Mutating a minibinder against FabI

The target was enoyl-[acyl-carrier-protein] reductase [NADH] FabI from Gammaproteobacteria.

Target sequence: MGFLSGKRILITGVASKLSIAYGIAQAMHREGAELAFTYQNEKLKGRVEEFAAALGSDIVLPCDVAEDESITALFTELEKVWPKFDGFVHSIGFAPADQLDGDYVDVVTRDGFKIAHDISAYSFVAMAKACRGMLNPGRLC

Starting binder: SSREERFAFYYSILNNALMLVAVMRRMGSEEGKKIGLAFADAYAEAIKEDGMEREVEEFKRLARRLKNGEVSLEEAERELEEIVRRMVSH

In silico complex, binder last:
């Protein structure tokens, strides 16, 4: 029995089987989590739907994390099926699978790291604010 | 109340980070464990406000202990509760 049994986790940032978010989703599913997924644009929709189905989910919603209105619309739609959920995985910018061979903090150039981190931090806060009322307080259910 | 809402927000976000650390630890690679910790650091920095510097450093230390297997997720969540209580008391 997995330690995430009963947890509902939203997965963002999956673009391919090489995405770090996909690896995390596989591990969370293995630990018993129920998953929902976002796709960044229509070109990715079919691929993300295949990944979601492989991990037992039919909850796949659009979200362009660069657009605040898209983030708001995401949680409006998610609330219809998950009035409450337990957390989300937000990719911290680009972290392709080949960067998994090193420490994330040490892998990119200073400028590339700052830009990726700043973009991810902003969209993370926007995501967290948009779903604030839907998050469980973090207690194991 | 505003304090209760802030508690729920900070606790939920930082506990989300602890769950990520625990999951990445279970994936087994040293690179994965470091990435889990980087997620936790990023989540904490993203919500940090003036006056929370000590609590954010306490959280980062807690996340490292969880990454290293020095505490269980359940133990880390209990410590997190106390950290967040101090965060919302500023």
């Amino acid at each position: 029995m997995g330690f995430l049994s009963g947890k509902r986790i939203l997965i963002t940032g999956v673009a391919s089987k090489l995405s770090i978010a996909y690896g995390i989703a596989q591990a969370m599913h293995r630990e018993g989590a129920e998953l929902a997924f976002t796709y960044q644009n229509e070109k990715l929709k079919g691929r993300v739907e295949e990944f979601a189905a492989a991990l037992g989910s039919d909850i796949v919603l659009p979200c362009d994390v660069a657009e605040d209105e898209s983030i708001t619309a995401l949680f409006t739609e998610l609330e219809k099926v998950w009035p409450k959920f337990d957390g989300f995985v937000h990719s911290i910018g680009f972290a392709p699978a080949d960067q998994l061979d090193g420490d994330y903090v040490d892998v990119v150039t200073r400028d590339g790291f700052k830009i990726a981190h700043d973009i991810s931090a902003y969209s993370f806060v926007a995501m967290a604010k948009a779903c604030r009322g839907m998050l469980n307080p973090g207690r194991l259910c | 109340s505003s304090r209760e809402e802030r508690f729920a927000f900070y606790y939920s976000i930082l506990n989300n980070a602890l769950m990520l650390v625990a999951v990445m630890r279970r994936m087994g690679s040293e690179e994965g464990k470091k990435i889990g910790l980087a997620f936790a650091d990023a989540y904490a920095e993203a919500i940090k406000e003036d006056g929370m510097e000590r609590e954010v450093e306490e959280f980062k230390r807690l996340a490292r202990r969880l990454k290293n297997g020095e505490v269980s997720l359940e133990e880390a969540e209990r410590e997190l509760e106390e950290i967040v209580r101090r965060m919302v008391s500023h």

All structures and binding outcomes here were computer predictions, and none was measured in an experiment.

Round 1. Phe39Glu replaced a ring on the binder's second helix that packed against target Ile24 and Ser91. Predicted affinity decreased, so the starting design remained the parent. The glutamate touched target Ile92 instead, the binder shifted, and its Tyr43 lost a hydrogen bond to the target's Phe88 backbone. A charged side chain was probably a poor substitute for a ring lying against isoleucine.

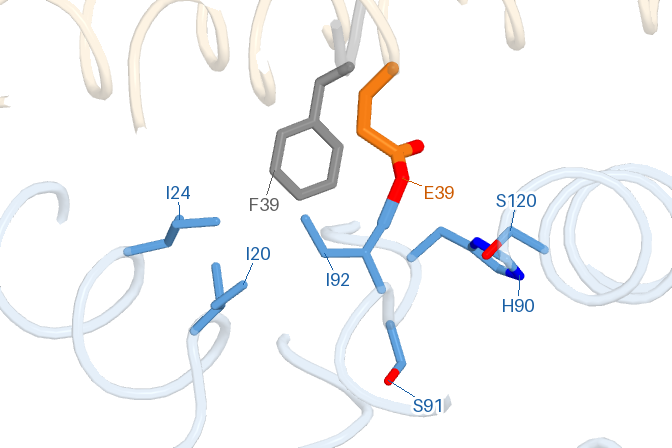
Phe39Glu near target Ile24, Ser91 and Ile92, with the old side chain in gray, the new one in orange and target residues in blue. The close-ups each come from a single predicted structure, whose polar contacts are dashed; only those that persist from model to model count as bonds in the text.

Round 2. Asn16Thr changed a residue on the first helix that lay against target Gly87 and hydrogen-bonded to the backbone of Phe88. The mutation was predicted to be strongly advantageous, and this variant became the parent. Threonine bonded to the backbone of target Asp86 instead. Its compact shape may have fitted better beside the start of the target's strand while still offering a polar partner to the main chain.

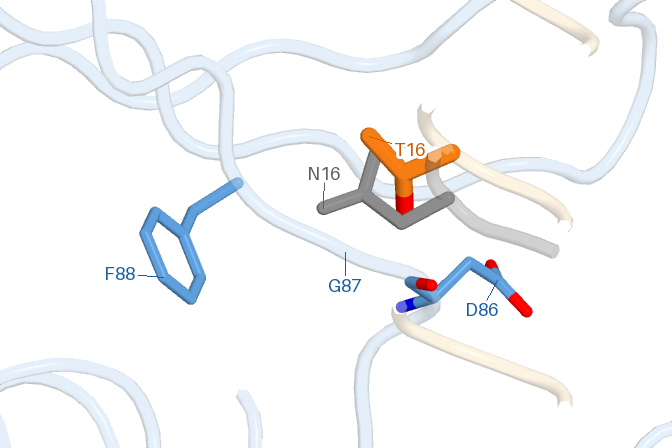
Asn16Thr beside target Asp86, Gly87 and Phe88.

Round 3. Val23Ile enlarged a first-helix side chain that sat among target Phe3, Ala27 and Met28. It was predicted to be tolerated, with no real gain, and the parent stayed. Isoleucine kept those neighbors and also reached target Leu4 and Glu31, while binder Ile35 picked up target Ile20. Valine apparently already filled this hydrophobic patch well enough.

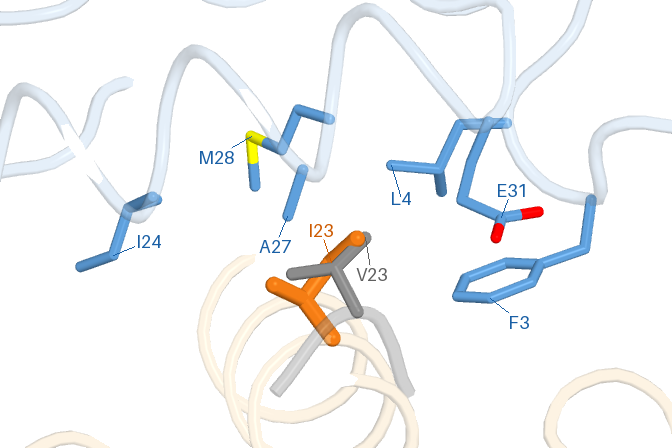
Val23Ile among target Phe3, Leu4, Ala27, Met28 and Glu31.

Round 4. Asn15Ile altered a first-helix residue that only grazed target Lys7. Predicted affinity decreased sharply, and the mutation was dropped. Isoleucine made marginal contact with target Asp86, and binder Glu81 gained contact with target Leu140. Those changes hardly explained so large a loss, though a branched hydrocarbon may have been ill suited to a site between charged residues.

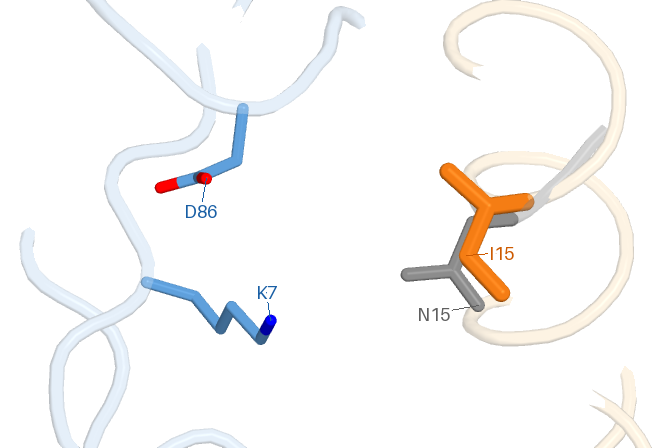
Asn15Ile near target Lys7 and Asp86.

Round 5. Asn15Lys put a positive charge in place of the same asparagine at the edge of target Lys7. This was predicted to be severely damaging, leaving the parent unchanged. The new lysine formed a salt bridge with target Asp86, but it also came close to target Lys7, which lost its contact with binder Met19. Repulsion and disturbed packing plausibly outweighed the new ion pair.

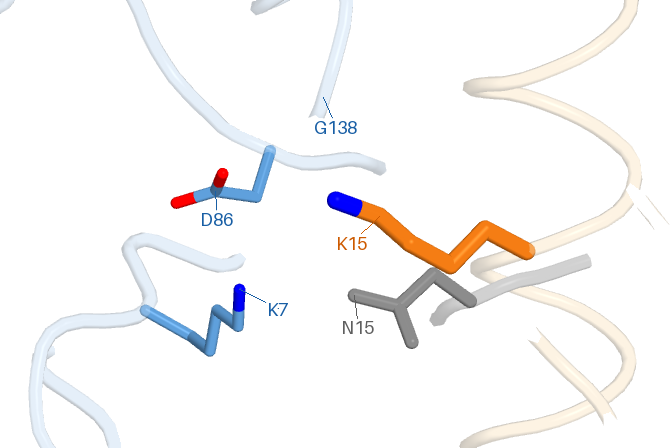
Asn15Lys with target Lys7, Asp86 and Gly138.

Round 6. Phe9Ile/Arg26Ser/Glu81Asp changed two positions on the first helix and one on the fourth. Phe9 had rested on target Ala128 and Arg132, Arg26 had touched target Phe3 and paired with Glu31, and Glu81 had paired with target Arg139. Together they caused a large decrease in predicted affinity and were discarded. The binder's Ile9 kept only Arg132, Ser26 kept only Phe3, and Asp81 made no stable contact. Binder Glu5 gained a salt bridge to target Arg132, while Thr16 switched its hydrogen bond from target Asp86 to Phe88. Losing the original salt bridges may have hurt, but no single mutation could be blamed.

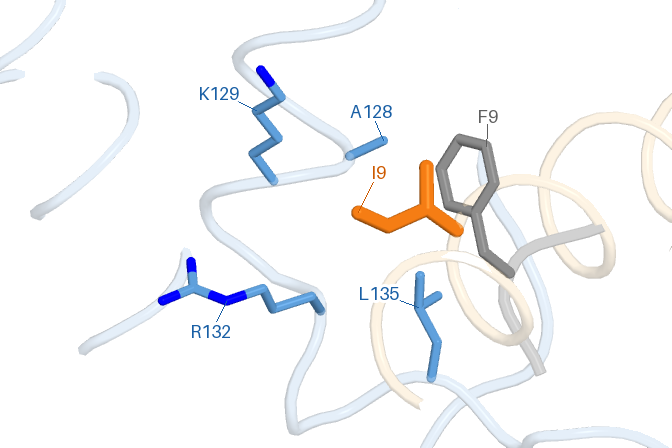
Phe9Ile near target Ala128, Arg132 and Leu135.

Round 7. Phe9Tyr/Tyr43Met/Ile47Ser combined another change to the ring on target Ala128 and Arg132 with two on the second helix. There, Tyr43 had packed on target Phe124 and hydrogen-bonded to the backbone of Phe88 and His90, while Ile47 had brushed Phe124. The set was predicted to be highly damaging and was not kept. Tyr9 added contact with target Lys129, but Met43 retained only Phe124 and Ser47 had no lasting partner. The binder shifted, and its Thr16, Leu20 and Phe39 each lost a contact. The missing tyrosine hydrogen bonds were a plausible cause, although the mutations were not separated.

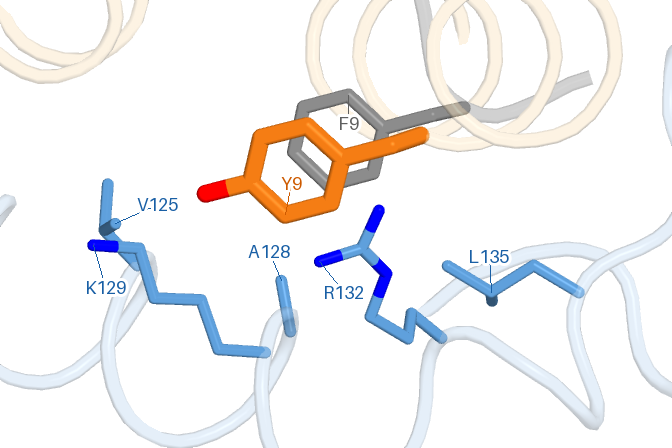
Phe9Tyr beside target Ala128, Lys129 and Arg132.

Round 8. Ser12Ala removed the hydroxyl from a first-helix residue that touched target Leu135 and hydrogen-bonded to the Asn136 backbone. Predicted affinity was essentially unchanged, and the parent kept its serine. Alanine still packed on Leu135 without the hydrogen bond, suggesting that the bond contributed little or that alanine's preference for helices offset its loss.

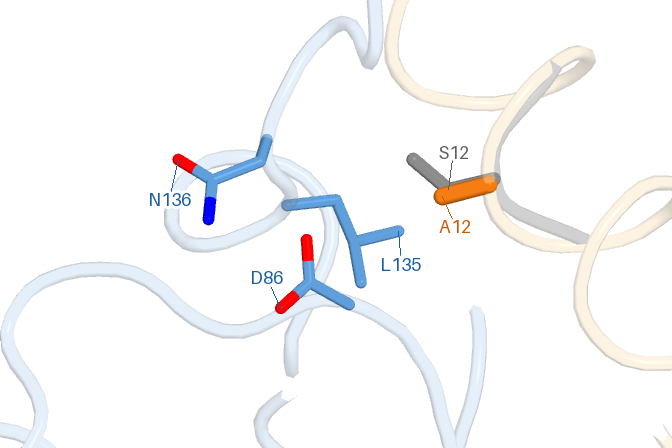
Ser12Ala next to target Leu135 and Asn136.

Round 9. Met24Leu swapped a first-helix residue that made only light contact with target Ile24. Predicted affinity increased, and the mutation joined Asn16Thr in the parent. Leucine touched Ile24 just as lightly, and the only addition was between binder Phe7 and target Pro137. The contacts did not clearly explain the gain, though the less flexible leucine may have steadied the binder's own packing.

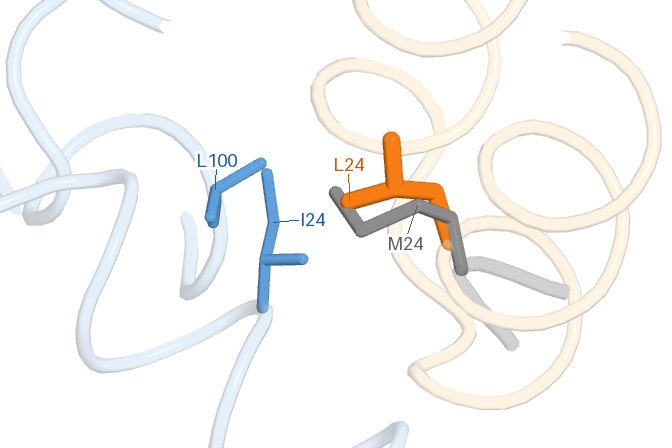
Met24Leu with target Ile24 and Leu100.

Round 10. Leu20Phe/Glu77Trp/Glu81Trp introduced three aromatic side chains. On the first helix, Leu20 had nestled against target Ile24, Met28 and Val89. On the fourth, Glu77 had formed a salt bridge with target Lys7, and Glu81 had skimmed target Arg139. The combination was predicted to be very damaging and was set aside. The variant could not be placed reliably on the target, so its contacts were unknown. Crowding at position 20 and the loss of acids facing basic residues were both possible causes.

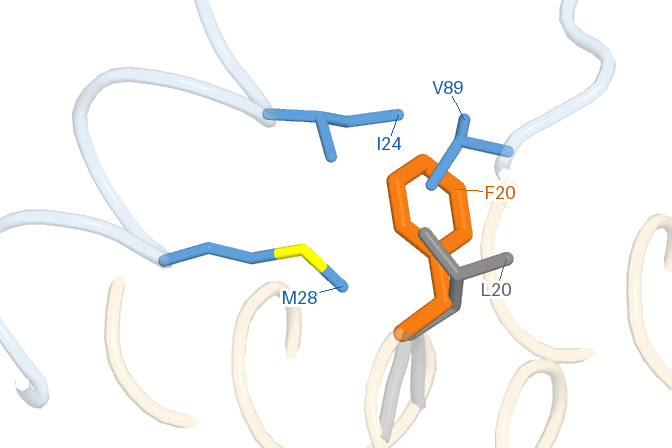
Leu20Phe near target Ile24, Met28 and Val89, with the variant laid onto the earlier design's pose.

Round 11. Phe39Glu came up again, now in the parent carrying Thr16 and Leu24, where the ring still lay on target Ile24 and Ser91. Predicted affinity decreased, and phenylalanine was retained. This time the glutamate touched target Phe94. It had left the original site in both backgrounds, which supported the idea that this position needed hydrophobic packing.

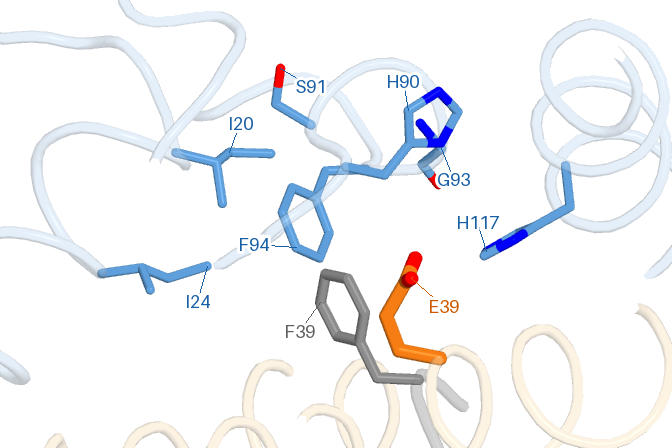
Phe39Glu near target Ile24, Ser91 and Phe94.

Round 12. Asn15Asp gave a negative charge to the binder residue that grazed target Lys7. The change was predicted to be tolerated but no better, so it was not carried forward. Aspartate formed a salt bridge with Lys7, perhaps offset by the cost of shedding water or by nearby target Asp86. Taken with the isoleucine and lysine variants, this suggested that a short polar side chain mattered more here than an ion pair.

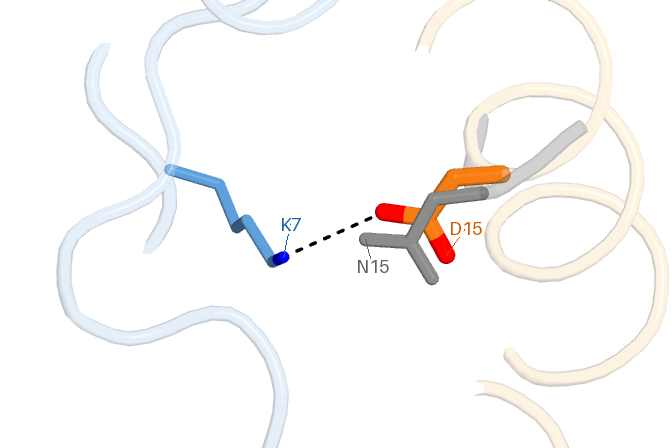
Asn15Asp beside target Lys7.

Round 13. Thr16Val exchanged a hydroxyl for a methyl group at the binder residue hydrogen-bonded to the target's Asp86 backbone. It was predicted to be damaging, and threonine stayed. Valine packed on target Gly87 without that bond, and new contacts from binder Phe7 to target Cys141 and binder Arg85 to target Leu140 did not compensate. Since valine and threonine have nearly the same shape, the hydroxyl was probably what mattered.

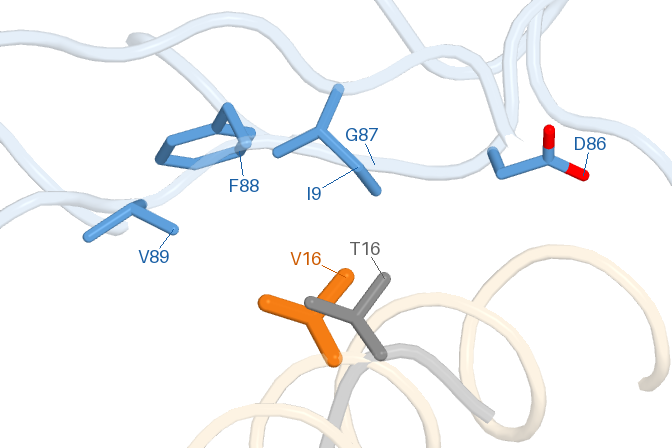
Thr16Val against target Asp86, Gly87 and Phe88.

Round 14. Gly32His/Leu73Tyr/Glu82Asp changed one second-helix residue and two on the fourth helix. Only Leu73 had a steady target contact, with Phe3. The trio was predicted to be advantageous, and all three entered the parent. Tyr73 still packed on Phe3, His32 lightly touched target Ile20, and Asp82 had no regular partner. Aromatic packing against Phe3 may have helped, but the credit could only go to the group.

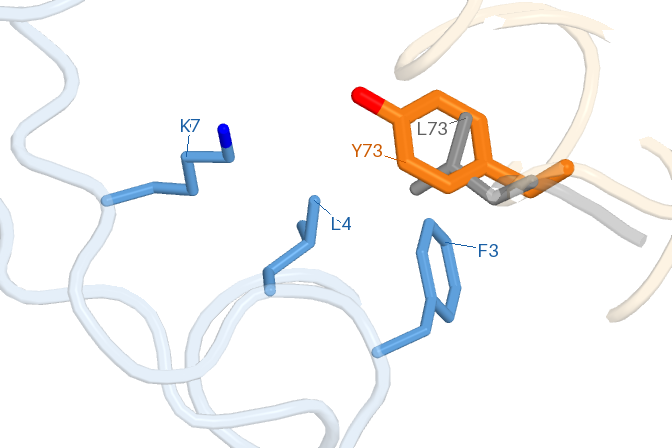
Leu73Tyr near target Phe3, Leu4 and Lys7.

Round 15. Phe9Val shrank the first-helix residue resting on target Ala128 and Arg132. Predicted affinity held about level, and the parent was unchanged. Valine kept only Arg132, but binder Glu5 formed a salt bridge with that arginine and binder Ala8 reached target Leu135, possibly making up the difference. The ring therefore looked dispensable, hinting that the loss in round 6 owed more to the other mutations.

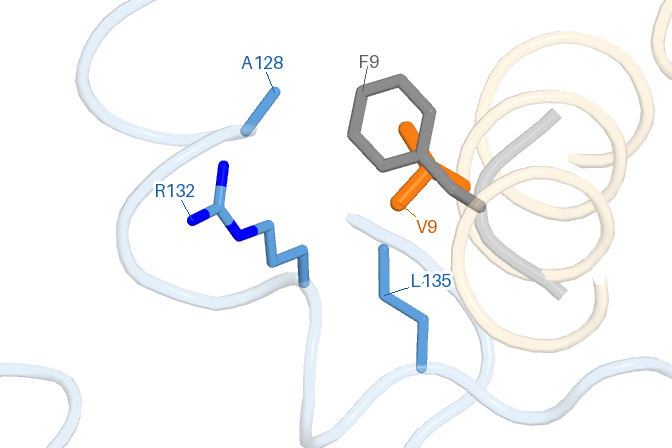
Phe9Val near target Ala128, Arg132 and Leu135.

Round 16. Tyr43Trp enlarged the second-helix residue that packed on target Ile119 and Phe124 and hydrogen-bonded to the backbone of Phe88 and His90. Predicted affinity decreased, so tyrosine was kept. Tryptophan lay against target Val89 and Phe124 without those bonds. Binder Phe39 also lost target Ile24, and binder Ser12 moved its hydrogen bond from target Asn136 to Asp86. Like methionine earlier, tryptophan offered hydrophobic surface but lacked the hydroxyl that probably anchored this position.

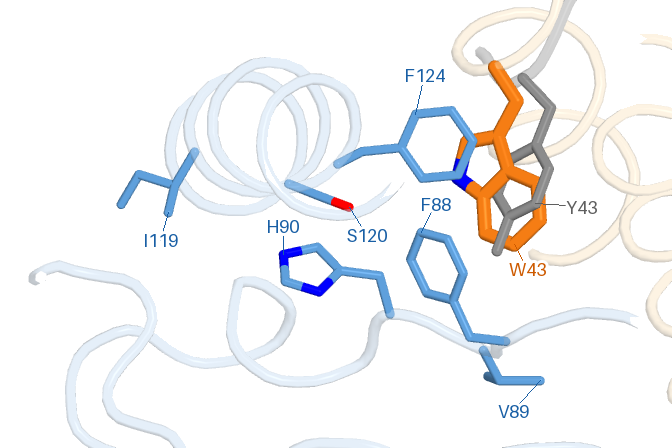
Tyr43Trp among target Phe88, Val89, His90, Ile119 and Phe124.

The best design was the parent from round 14, carrying Asn16Thr/Met24Leu/Gly32His/Leu73Tyr/Glu82Asp. Its predicted affinity was far higher than that of the starting binder, and its interface was modelled with confidence.

Final binder: SSREERFAFYYSILNTALMLVAVLRRMGSEEHKKIGLAFADAYAEAIKEDGMEREVEEFKRLARRLKNGEVSYEEAERELEDIVRRMVSH

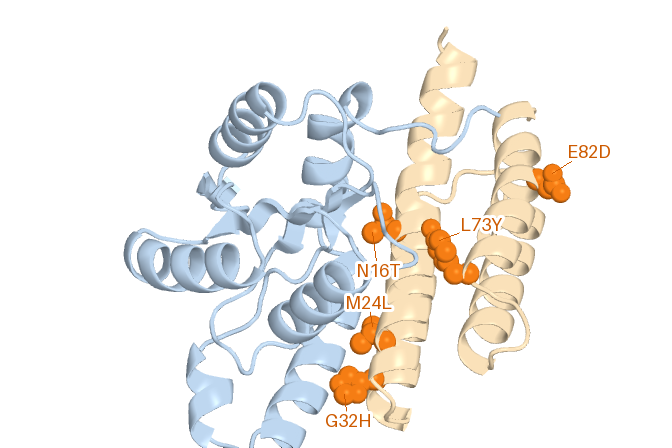
The whole final complex, with the target in pale blue, the binder in pale orange and side chains that differ from the start as orange spheres.

For this target, the predictions favored hydroxyl groups facing the backbone from Asp86 to His90, supplied by threonine at binder position 16 and tyrosine at 43. Around them, the preferred design packed hydrophobic side chains against the target's helices and N-terminal loop: binder Phe39 on target Ile24, Ile115 and Ile119, and binder Met19, Leu20 and Val23 across the patch formed by target Phe3, Leu4, Ile24, Ala27 and Met28. Leucine was favored over methionine at binder position 24, while Tyr73 on target Phe3 was supported only together with His32 and Asp82. Salt bridges from binder Arg26 to target Glu31 and binder Glu77 to target Lys7 remained, though neither was tested alone.

Binder positions 9, 12 and 23 accepted valine, alanine and isoleucine, respectively, and position 15 did best with a short polar residue, either asparagine or aspartate. The predictions argued against isoleucine or lysine at 15, glutamate at 39, giving up the hydroxyl at 16 or 43, and placing bulky aromatics at 20, 77 and 81 all at once.